# Designing a minibinder against a Csn2 protein

A surface that mixes greasy and acidic side chains poses two chemical problems at once. A binder must cover the nonpolar groups closely enough to displace water, yet avoid burying a carboxylate without a partner. The target here, a CRISPR-associated protein of the Csn2 family from Bacillota, offers such a surface, built from strands and loops.

Target sequence, possibly one domain of the full protein: MKLANSKFFETLDFEKGSQTLVVENVELLRTIILQLKFQINNKIGDFILSDKDAILDISKNILLITDVFEISSLSKQLKNKLQQYVESNYDNDDLYQDLYQKLIDFGNDLINSSPYPLCFNQSITKIDMIKLLDIQLEHNYSSLLEEIVDYIDIFSQIIKTKLFVFISLRSYLTGEEFNNFIKIMDYKGIRILLIERYLSLDNSIVDNVQIIDKDLCVI

Starting design, a minibinder of 86 residues: MSLANAIIALLKILERIREKYLKKGDPRGRRYWARYKDQLNELARRFARKQARKGRHVEIVEFSDDESGFEEKYEDILELLEEFDD

Computed backbone of the complex, before any changes:
Amino acid sequence: MKLANSKFFETLDFEKGSQTLVVENVELLRTIILQLKFQINNKIGDFILSDKDAILDISKNILLITDVFEISSLSKQLKNKLQQYVESNYDNDDLYQDLYQKLIDFGNDLINSSPYPLCFNQSITKIDMIKLLDIQLEHNYSSLLEEIVDYIDIFSQIIKTKLFVFISLRSYLTGEEFNNFIKIMDYKGIRILLIERYLSLDNSIVDNVQIIDKDLCVI
Amino acid sequence: MSLANAIIALLKILERIREKYLKKGDPRGRRYWARYKDQLNELARRFARKQARKGRHVEIVEFSDDESGFEEKYEDILELLEEFDD
């Protein structure tokens, strides 16, 4: 899998693992982030995500995470897809039909004593029941890193996101935490792009680093 | 371990500068080499001082502005880091 934009950087290759892009020029850094965000949201731009012989839709395949402390806000986007996933994998039609009939019987019992001609929704689906139960992720994280790992894993499995792009993640992790994070992502087959202002030398995975200096030269 | 990892990181950056800029005669390569070899030399001195406080004598040949002998120095530093990094 490769991410390309010849205006800004040399092609990033994720076959061997996650990649770090260090951009020491502030204006270029801001431009890269804004143009990536714009293309994800509007499907217009010069970024090309490819996997083997196929060009991928960036808006469907890249998740841009600009603020890791707000990662739980992604639960809103994920909730509908998670509920659809649960519905699609549910195979006990007999229990659903039994519950459905009981809901109809309850609805009829409610209106039978009314002097008014009342009606109710008789088209209650499996997804309606799942939404009523408010099926959602259980939130019980002991650390920020565990929360990040779980959200990324779920987006990779359920949404099928191919690339996770973090802005300044190295600023919030120790070298040991960062190395552990990258090892976990590698074991799961999940690819990360780190966009950073500065090179961290304490525990970075250097084989996977491209540096653009303040004068726009790729090192 | 983090000091050793930082030294390895700078060695790999110097290797890329050598291959991409210096071998191709790009004049920008001399500026990049100077920058990152100075950082490597500083970290190597810190590593040697850390080993000296443990009673170990470690000599690392510093990089100059001339990239000659890079491959030998690279391998020597890796062997030293493997031997003395704890």

All structures and changes in binding described here come from computation, and none was measured at the bench.

The binder meets the target with two helices. Helix 1 runs from the target's loop around Leu201 and Val206 to the strand residues Ile211 and Ile219, while helix 2 faces Ile211, Cys217, Ile219 and the acidic Glu24, Asp213 and Asp215. Each round makes one or more swaps in the current lead, the best design so far, and is judged against it.

## The two helices along the site

Round 1 makes Ser2→Glu + Tyr36→Trp, and predicted affinity is essentially unchanged. At the start of helix 1, glutamate rests against the target's Asn203 just as serine does. On helix 2, Tyr36 lies against the target's Ile211 and Ile219; tryptophan keeps Ile211 and reaches Leu199 in place of Ile219. One broad aromatic ring seems able to stand in for another over these nonpolar residues. The starting design remains the current lead.

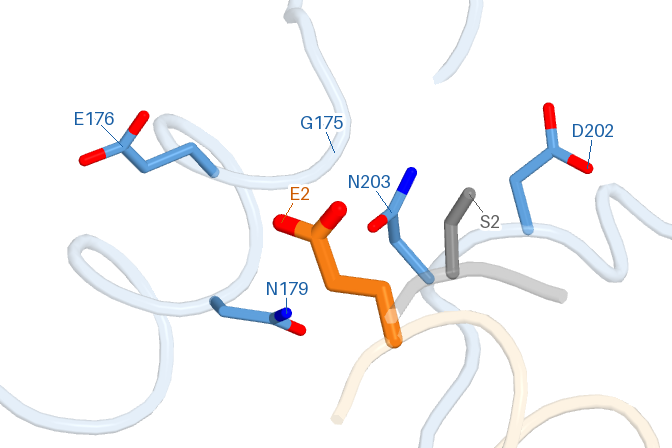
Ser2→Glu near the target's Asp202 and Asn203, with the old side chain in gray, the new one in orange and target residues in blue. In every panel, a dashed line is a polar contact in that particular model; the text counts only contacts that most of the models share.

Round 2 tries Leu10→Phe, which is predicted to weaken binding. Leu10, on helix 1, sits against the target's Leu201, whereas the phenylalanine variant cannot be placed on the target with confidence. A rigid ring may be too bulky for the space, though there are no reliable contacts to confirm it. Leucine stays.

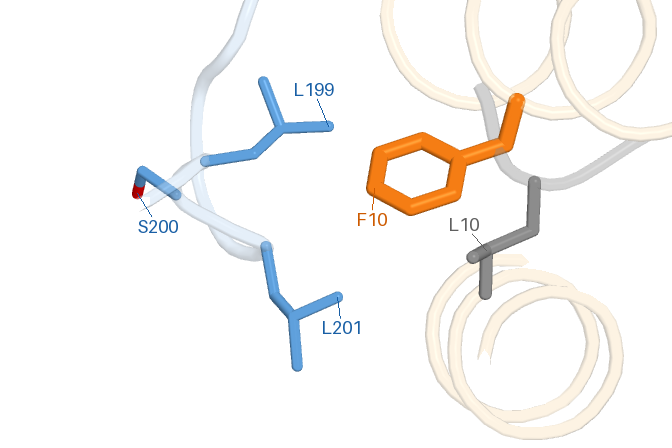
Leu10→Phe with the target's Leu199, Ser200 and Leu201.

With Ser2→Met + Leu10→Ile in round 3, predicted binding holds level. Methionine takes over the contact with the target's Asn203, and isoleucine the contact with Leu201. Isoleucine has the same volume as leucine, which fits the idea that position 10 suits a medium-sized aliphatic group. Neither swap is carried forward.

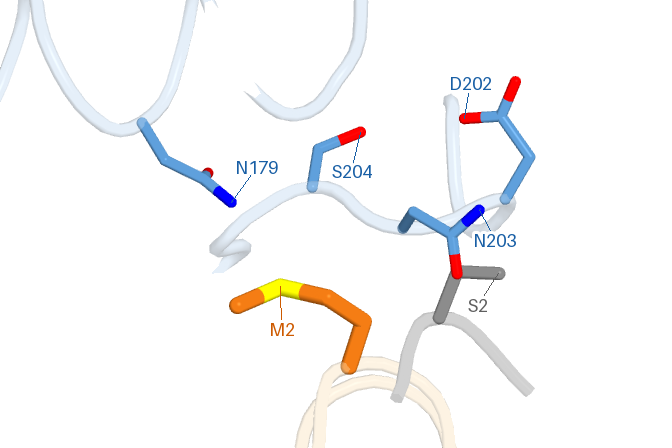
Ser2→Met beside the target's Asp202, Asn203 and Ser204.

Round 4 introduces Lys20→Glu + Gln39→Arg, and predicted affinity falls. In the current lead, Lys20 on helix 1 forms a salt bridge with the target's Glu10 and a hydrogen bond to the backbone of Val218, while Gln39 on helix 2 only grazes Leu201. The variant has no trustworthy binding pose. Glutamate would face a like charge and cannot donate that hydrogen bond, making it the likelier cause, but the arginine may contribute. Both are dropped.

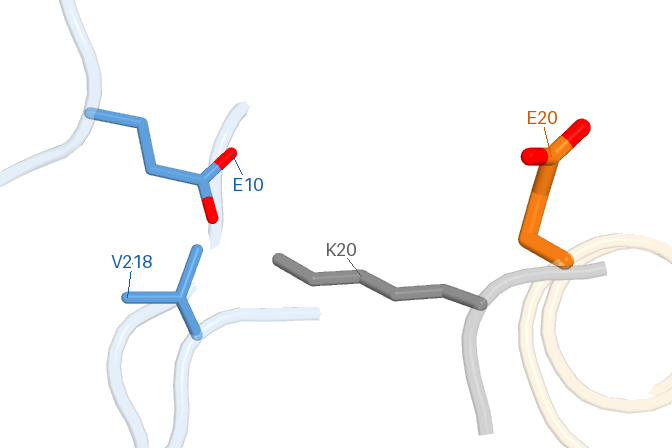
Lys20→Glu with the target's Glu10 and Val218.

## Helix 1 and the strand around Val218

In round 5, Ala9→Leu + Tyr21→Phe is predicted to strengthen binding. Both positions are on helix 1. Ala9 touches the target's loop residue Val206, and the longer leucine reaches the strand residue Val209. Tyr21 lies against the target's Val218 and hydrogen-bonds to its backbone; phenylalanine, lacking the hydroxyl, settles against Cys217 and Ile219 instead. Either swap could improve the burial of nonpolar surface, and this round cannot divide the credit. The pair enters the current lead.

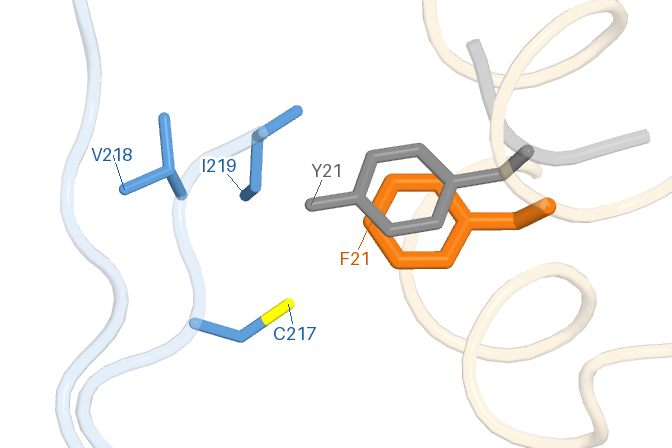
Tyr21→Phe with the target's Cys217, Val218 and Ile219.

Round 6 makes Phe21→Asn, and predicted binding is weaker. Where the ring covers the target's Cys217 and Ile219, the small polar amide merely brushes Cys217 and Val218. The effects spread: the binder's Leu9 loses the target's Val209, Lys20 loses its hydrogen bond to Val218, and Tyr36 loses Ile211, although Lys12 gains contact with Val206. The ring probably helps seat the binder as a whole, and Phe21 is retained.

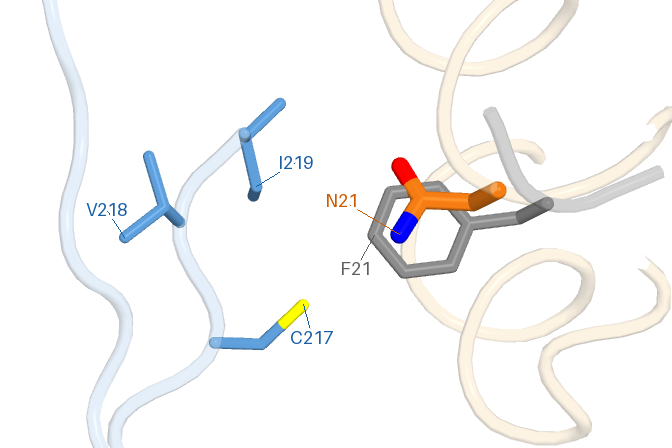
Phe21→Asn with the target's Cys217, Val218 and Ile219.

## The rim and centre of the interface

Round 7 pairs Leu3→Asp + Tyr36→His, and predicted affinity drops. Leu3, near the start of helix 1, has only a glancing contact with the target's Asn203, and aspartate has no consistent contact at all. Tyr36 rests on the target's Ile211, but histidine leaves it and just skims Ile219. A smaller, more polar ring plausibly covers these isoleucines less well, though the aspartate's share is unknown. The current lead is unchanged.

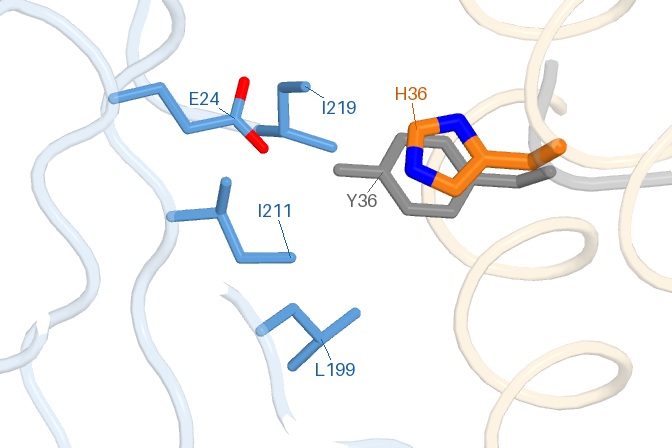
Tyr36→His among the target's Glu24, Leu199, Ile211 and Ile219.

Leu3→Met, in round 8, makes no real difference to predicted binding. Both side chains sit at the edge of the interface, scarcely reaching the target's Asn203, so exchanging one nonpolar group for another probably buries nothing new. Leu3 remains.

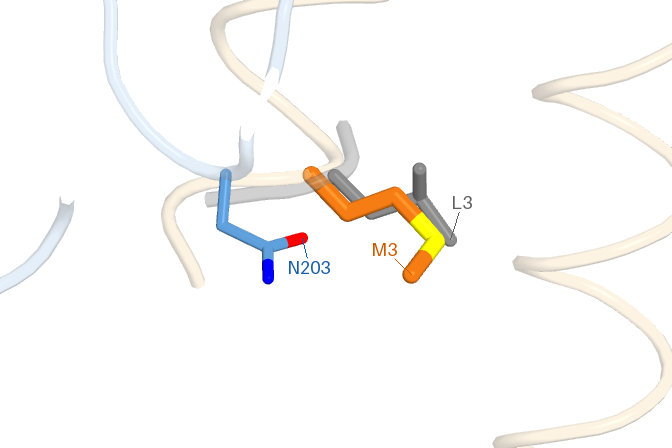
Leu3→Met near the target's Asn203.

For round 9 the swaps are Lys20→Ile + Phe21→Tyr, and predicted binding weakens. Isoleucine gives up the salt bridge to the target's Glu10 and the backbone hydrogen bond to Val218, keeping only a faint touch on Val218. Tyrosine regains its own hydrogen bond to that backbone but loses phenylalanine's contacts with Cys217 and Ile219. Either loss could matter, and the restored bond evidently does not make up the difference. Neither swap is kept.

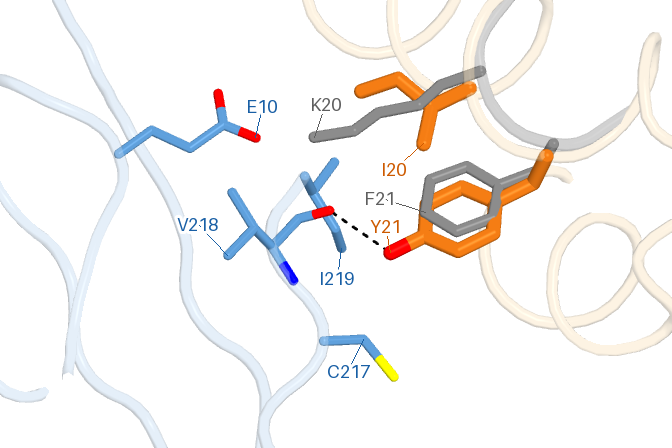
Lys20→Ile + Phe21→Tyr with the target's Glu10, Cys217, Val218 and Ile219.

Round 10 makes Met1→Gly, and predicted affinity rises. This residue lies in the loop ahead of helix 1, and neither methionine nor glycine makes lasting contact with the target, so the contacts do not explain the gain. Gly1 joins the current lead.

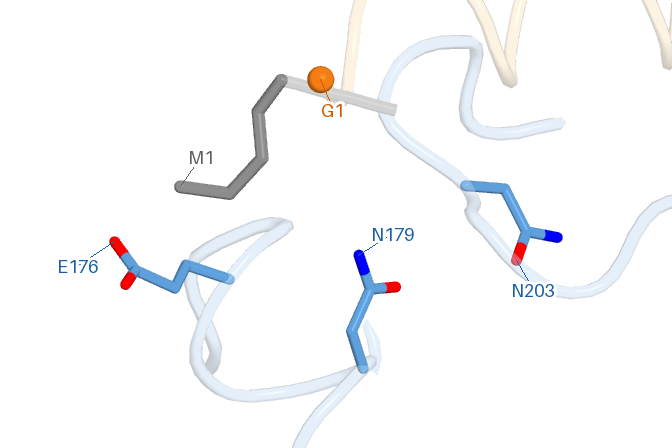
Met1→Gly with the target's Glu176, Asn179 and Asn203.

## Helix 2 opposite Ile211 and Glu24

With Tyr36→Ile in round 11, predicted affinity falls sharply. In the current lead, the tyrosine spans the target's Ile211 and Ile219. Isoleucine holds no stable contact with the target, and the binder's Ile13 also loses Ile211. Being hydrophobic is apparently not enough: taken with tryptophan and histidine, this suggests that position 36 needs the reach and breadth of a large ring. Tyr36 stays.

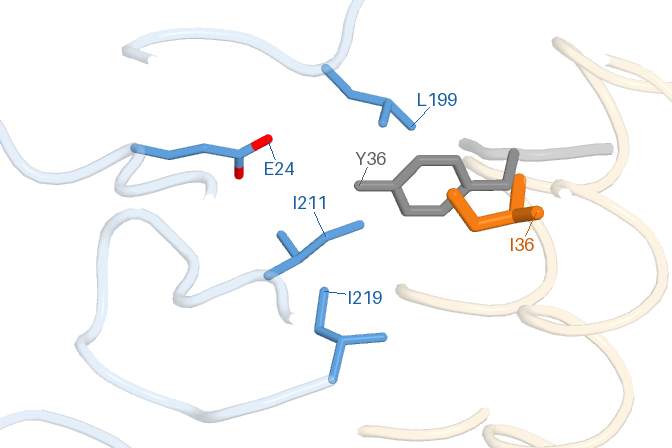
Tyr36→Ile among the target's Glu24, Leu199, Ile211 and Ile219.

Round 12 tests Arg35→Leu, which is predicted to weaken binding. Arg35 extends from helix 2 to form a salt bridge with the target's Glu24. Leucine is shorter and uncharged, and finds no partner on the target. Since this is the only swap, the lost charge pair is the natural explanation. Arginine is retained.

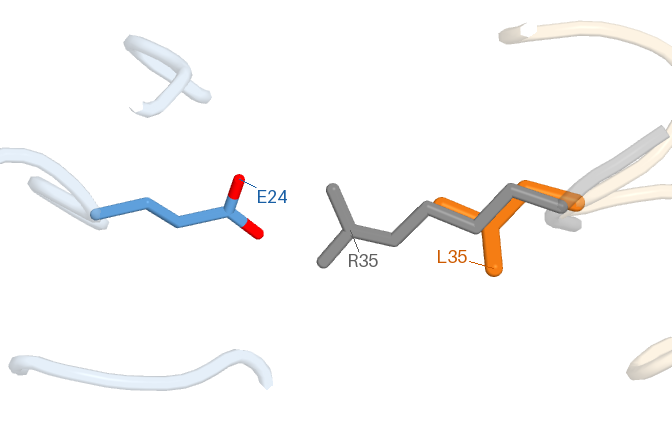
Arg35→Leu opposite the target's Glu24.

## Helix 1 against the Val206 loop

Round 13 brings Leu9→Gln + Lys12→Arg, and predicted binding is weaker. In the current lead, Leu9 nestles among the target's Leu199, Val206 and Val209. Glutamine keeps Val206 and hydrogen-bonds to its backbone, but loses the others. One turn along the helix, arginine preserves Lys12's salt bridge to the target's Asp207 while giving up its contact with Val206. The likelier cost is a polar amide in a greasy pocket, although the swaps are not separated here. Both are discarded.

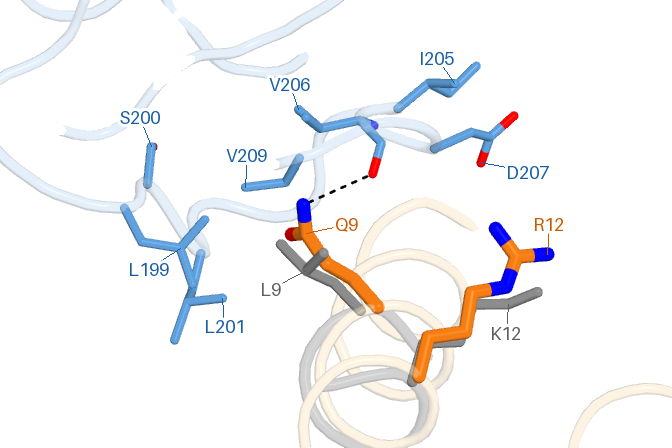
Leu9→Gln + Lys12→Arg with the target's Leu199, Val206, Asp207 and Val209.

In round 14, Leu9→Tyr makes predicted binding much weaker. Leucine's fit among the target's Leu199, Val206 and Val209 gives way to a complex that cannot be modelled with confidence. The pocket may have no room for a large ring and no partner for its hydroxyl. Leu9 stays in the current lead.

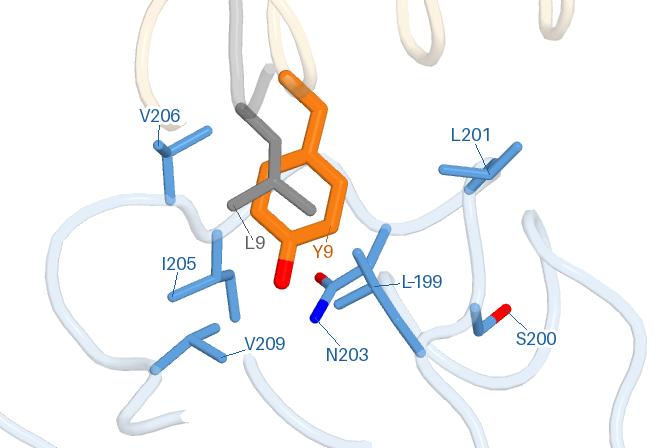
Leu9→Tyr with the target's Leu199, Leu201, Val206 and Val209.

Round 15 makes Lys12→Thr, and predicted affinity barely moves. Lysine lies along the target's Val206 and pairs with Asp207, whereas threonine hardly reaches either. This salt bridge thus seems to add little, perhaps because water competes for it. The result also points toward position 9 as the source of the loss in round 13. Threonine is not adopted.

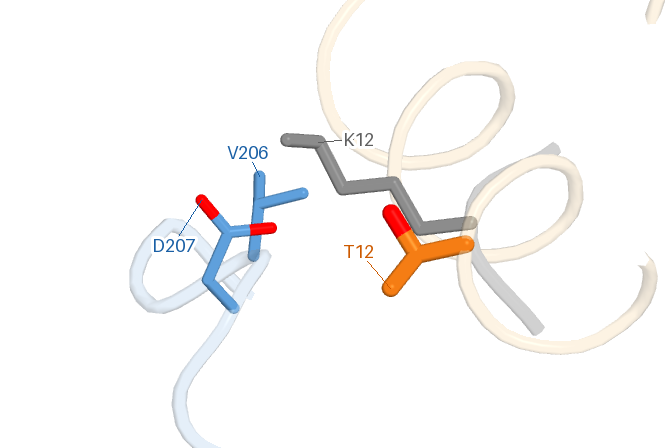
Lys12→Thr beside the target's Val206 and Asp207.

## Helix 2 opposite Asp213 and Asp215

Round 16 combines Ala4→Lys + Tyr32→Lys, and predicted binding is stronger. Position 4, on helix 1, has no persistent target contact before or after. On helix 2, Tyr32 hydrogen-bonds to the target's Asp213 and lies against Asp213, Cys217 and Ile219. Lysine keeps Cys217 and forms salt bridges with Asp213 and Asp215, while the neighbouring Arg31 loses its own bridges to them. Elsewhere, the binder's Leu9 gains the target's Leu201, Arg16 gains Ile219, and Phe21 loses Ile219.

Lysine plausibly suits position 32 because its hydrocarbon stem can lie on the cysteine while its charged tip meets the aspartates. Still, Lys4 also adds positive charge against an acidic site, and neither swap is tested alone. Both enter the current lead.

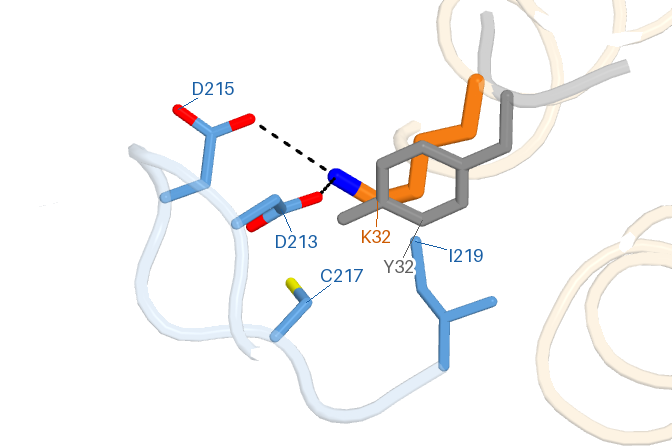
Tyr32→Lys with the target's Asp213, Asp215, Cys217 and Ile219.

## What the target wants from a binder

The best design overall comes from round 16 and carries Met1→Gly + Ala4→Lys + Ala9→Leu + Tyr21→Phe + Tyr32→Lys. Its interface is modelled with confidence, and its predicted binding is far stronger than that of the starting design.

Final sequence: GSLKNAIILLLKILERIREKFLKKGDPRGRRKWARYKDQLNELARRFARKQARKGRHVEIVEFSDDESGFEEKYEDILELLEEFDD

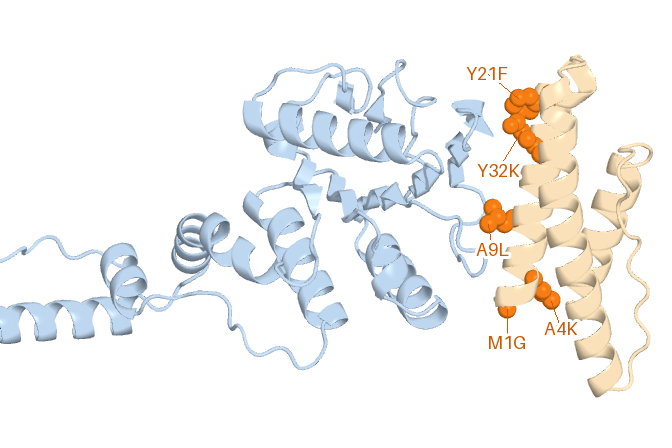
The whole final complex, with the target in pale blue, the binder in pale orange and the side chains that differ from the start as orange spheres.

The predictions favor a closely fitted nonpolar face on helix 1. They prefer leucine at binder position 9, against the target's Leu201, Val206 and Val209, a medium-sized aliphatic residue at 10, and phenylalanine at 21 beside Cys217. The binder's Ile13 and Ile17 cover the target's Ile211 and Ile219, and its Arg16 hydrogen-bonds to the Val209 backbone, but these positions are never varied. On helix 2, a large aromatic residue is favored at 36, even though Tyr36 is not among the clear contacts of the final model.

Around this core, the predictions favor positive side chains facing the target's acids: Arg35 opposite Glu24 and, on evidence from paired swaps only, Lys20 opposite Glu10 and Lys32 between Asp213 and Asp215. Binder positions 2, 3 and 12 appear more forgiving, and glycine is favored at 1 for reasons unknown. The changes to avoid are bulky rings at 9 or 10, polar amides at 21 and probably 9, smaller side chains at 36, and loss of the positive charge at 35 or, most likely, at 20.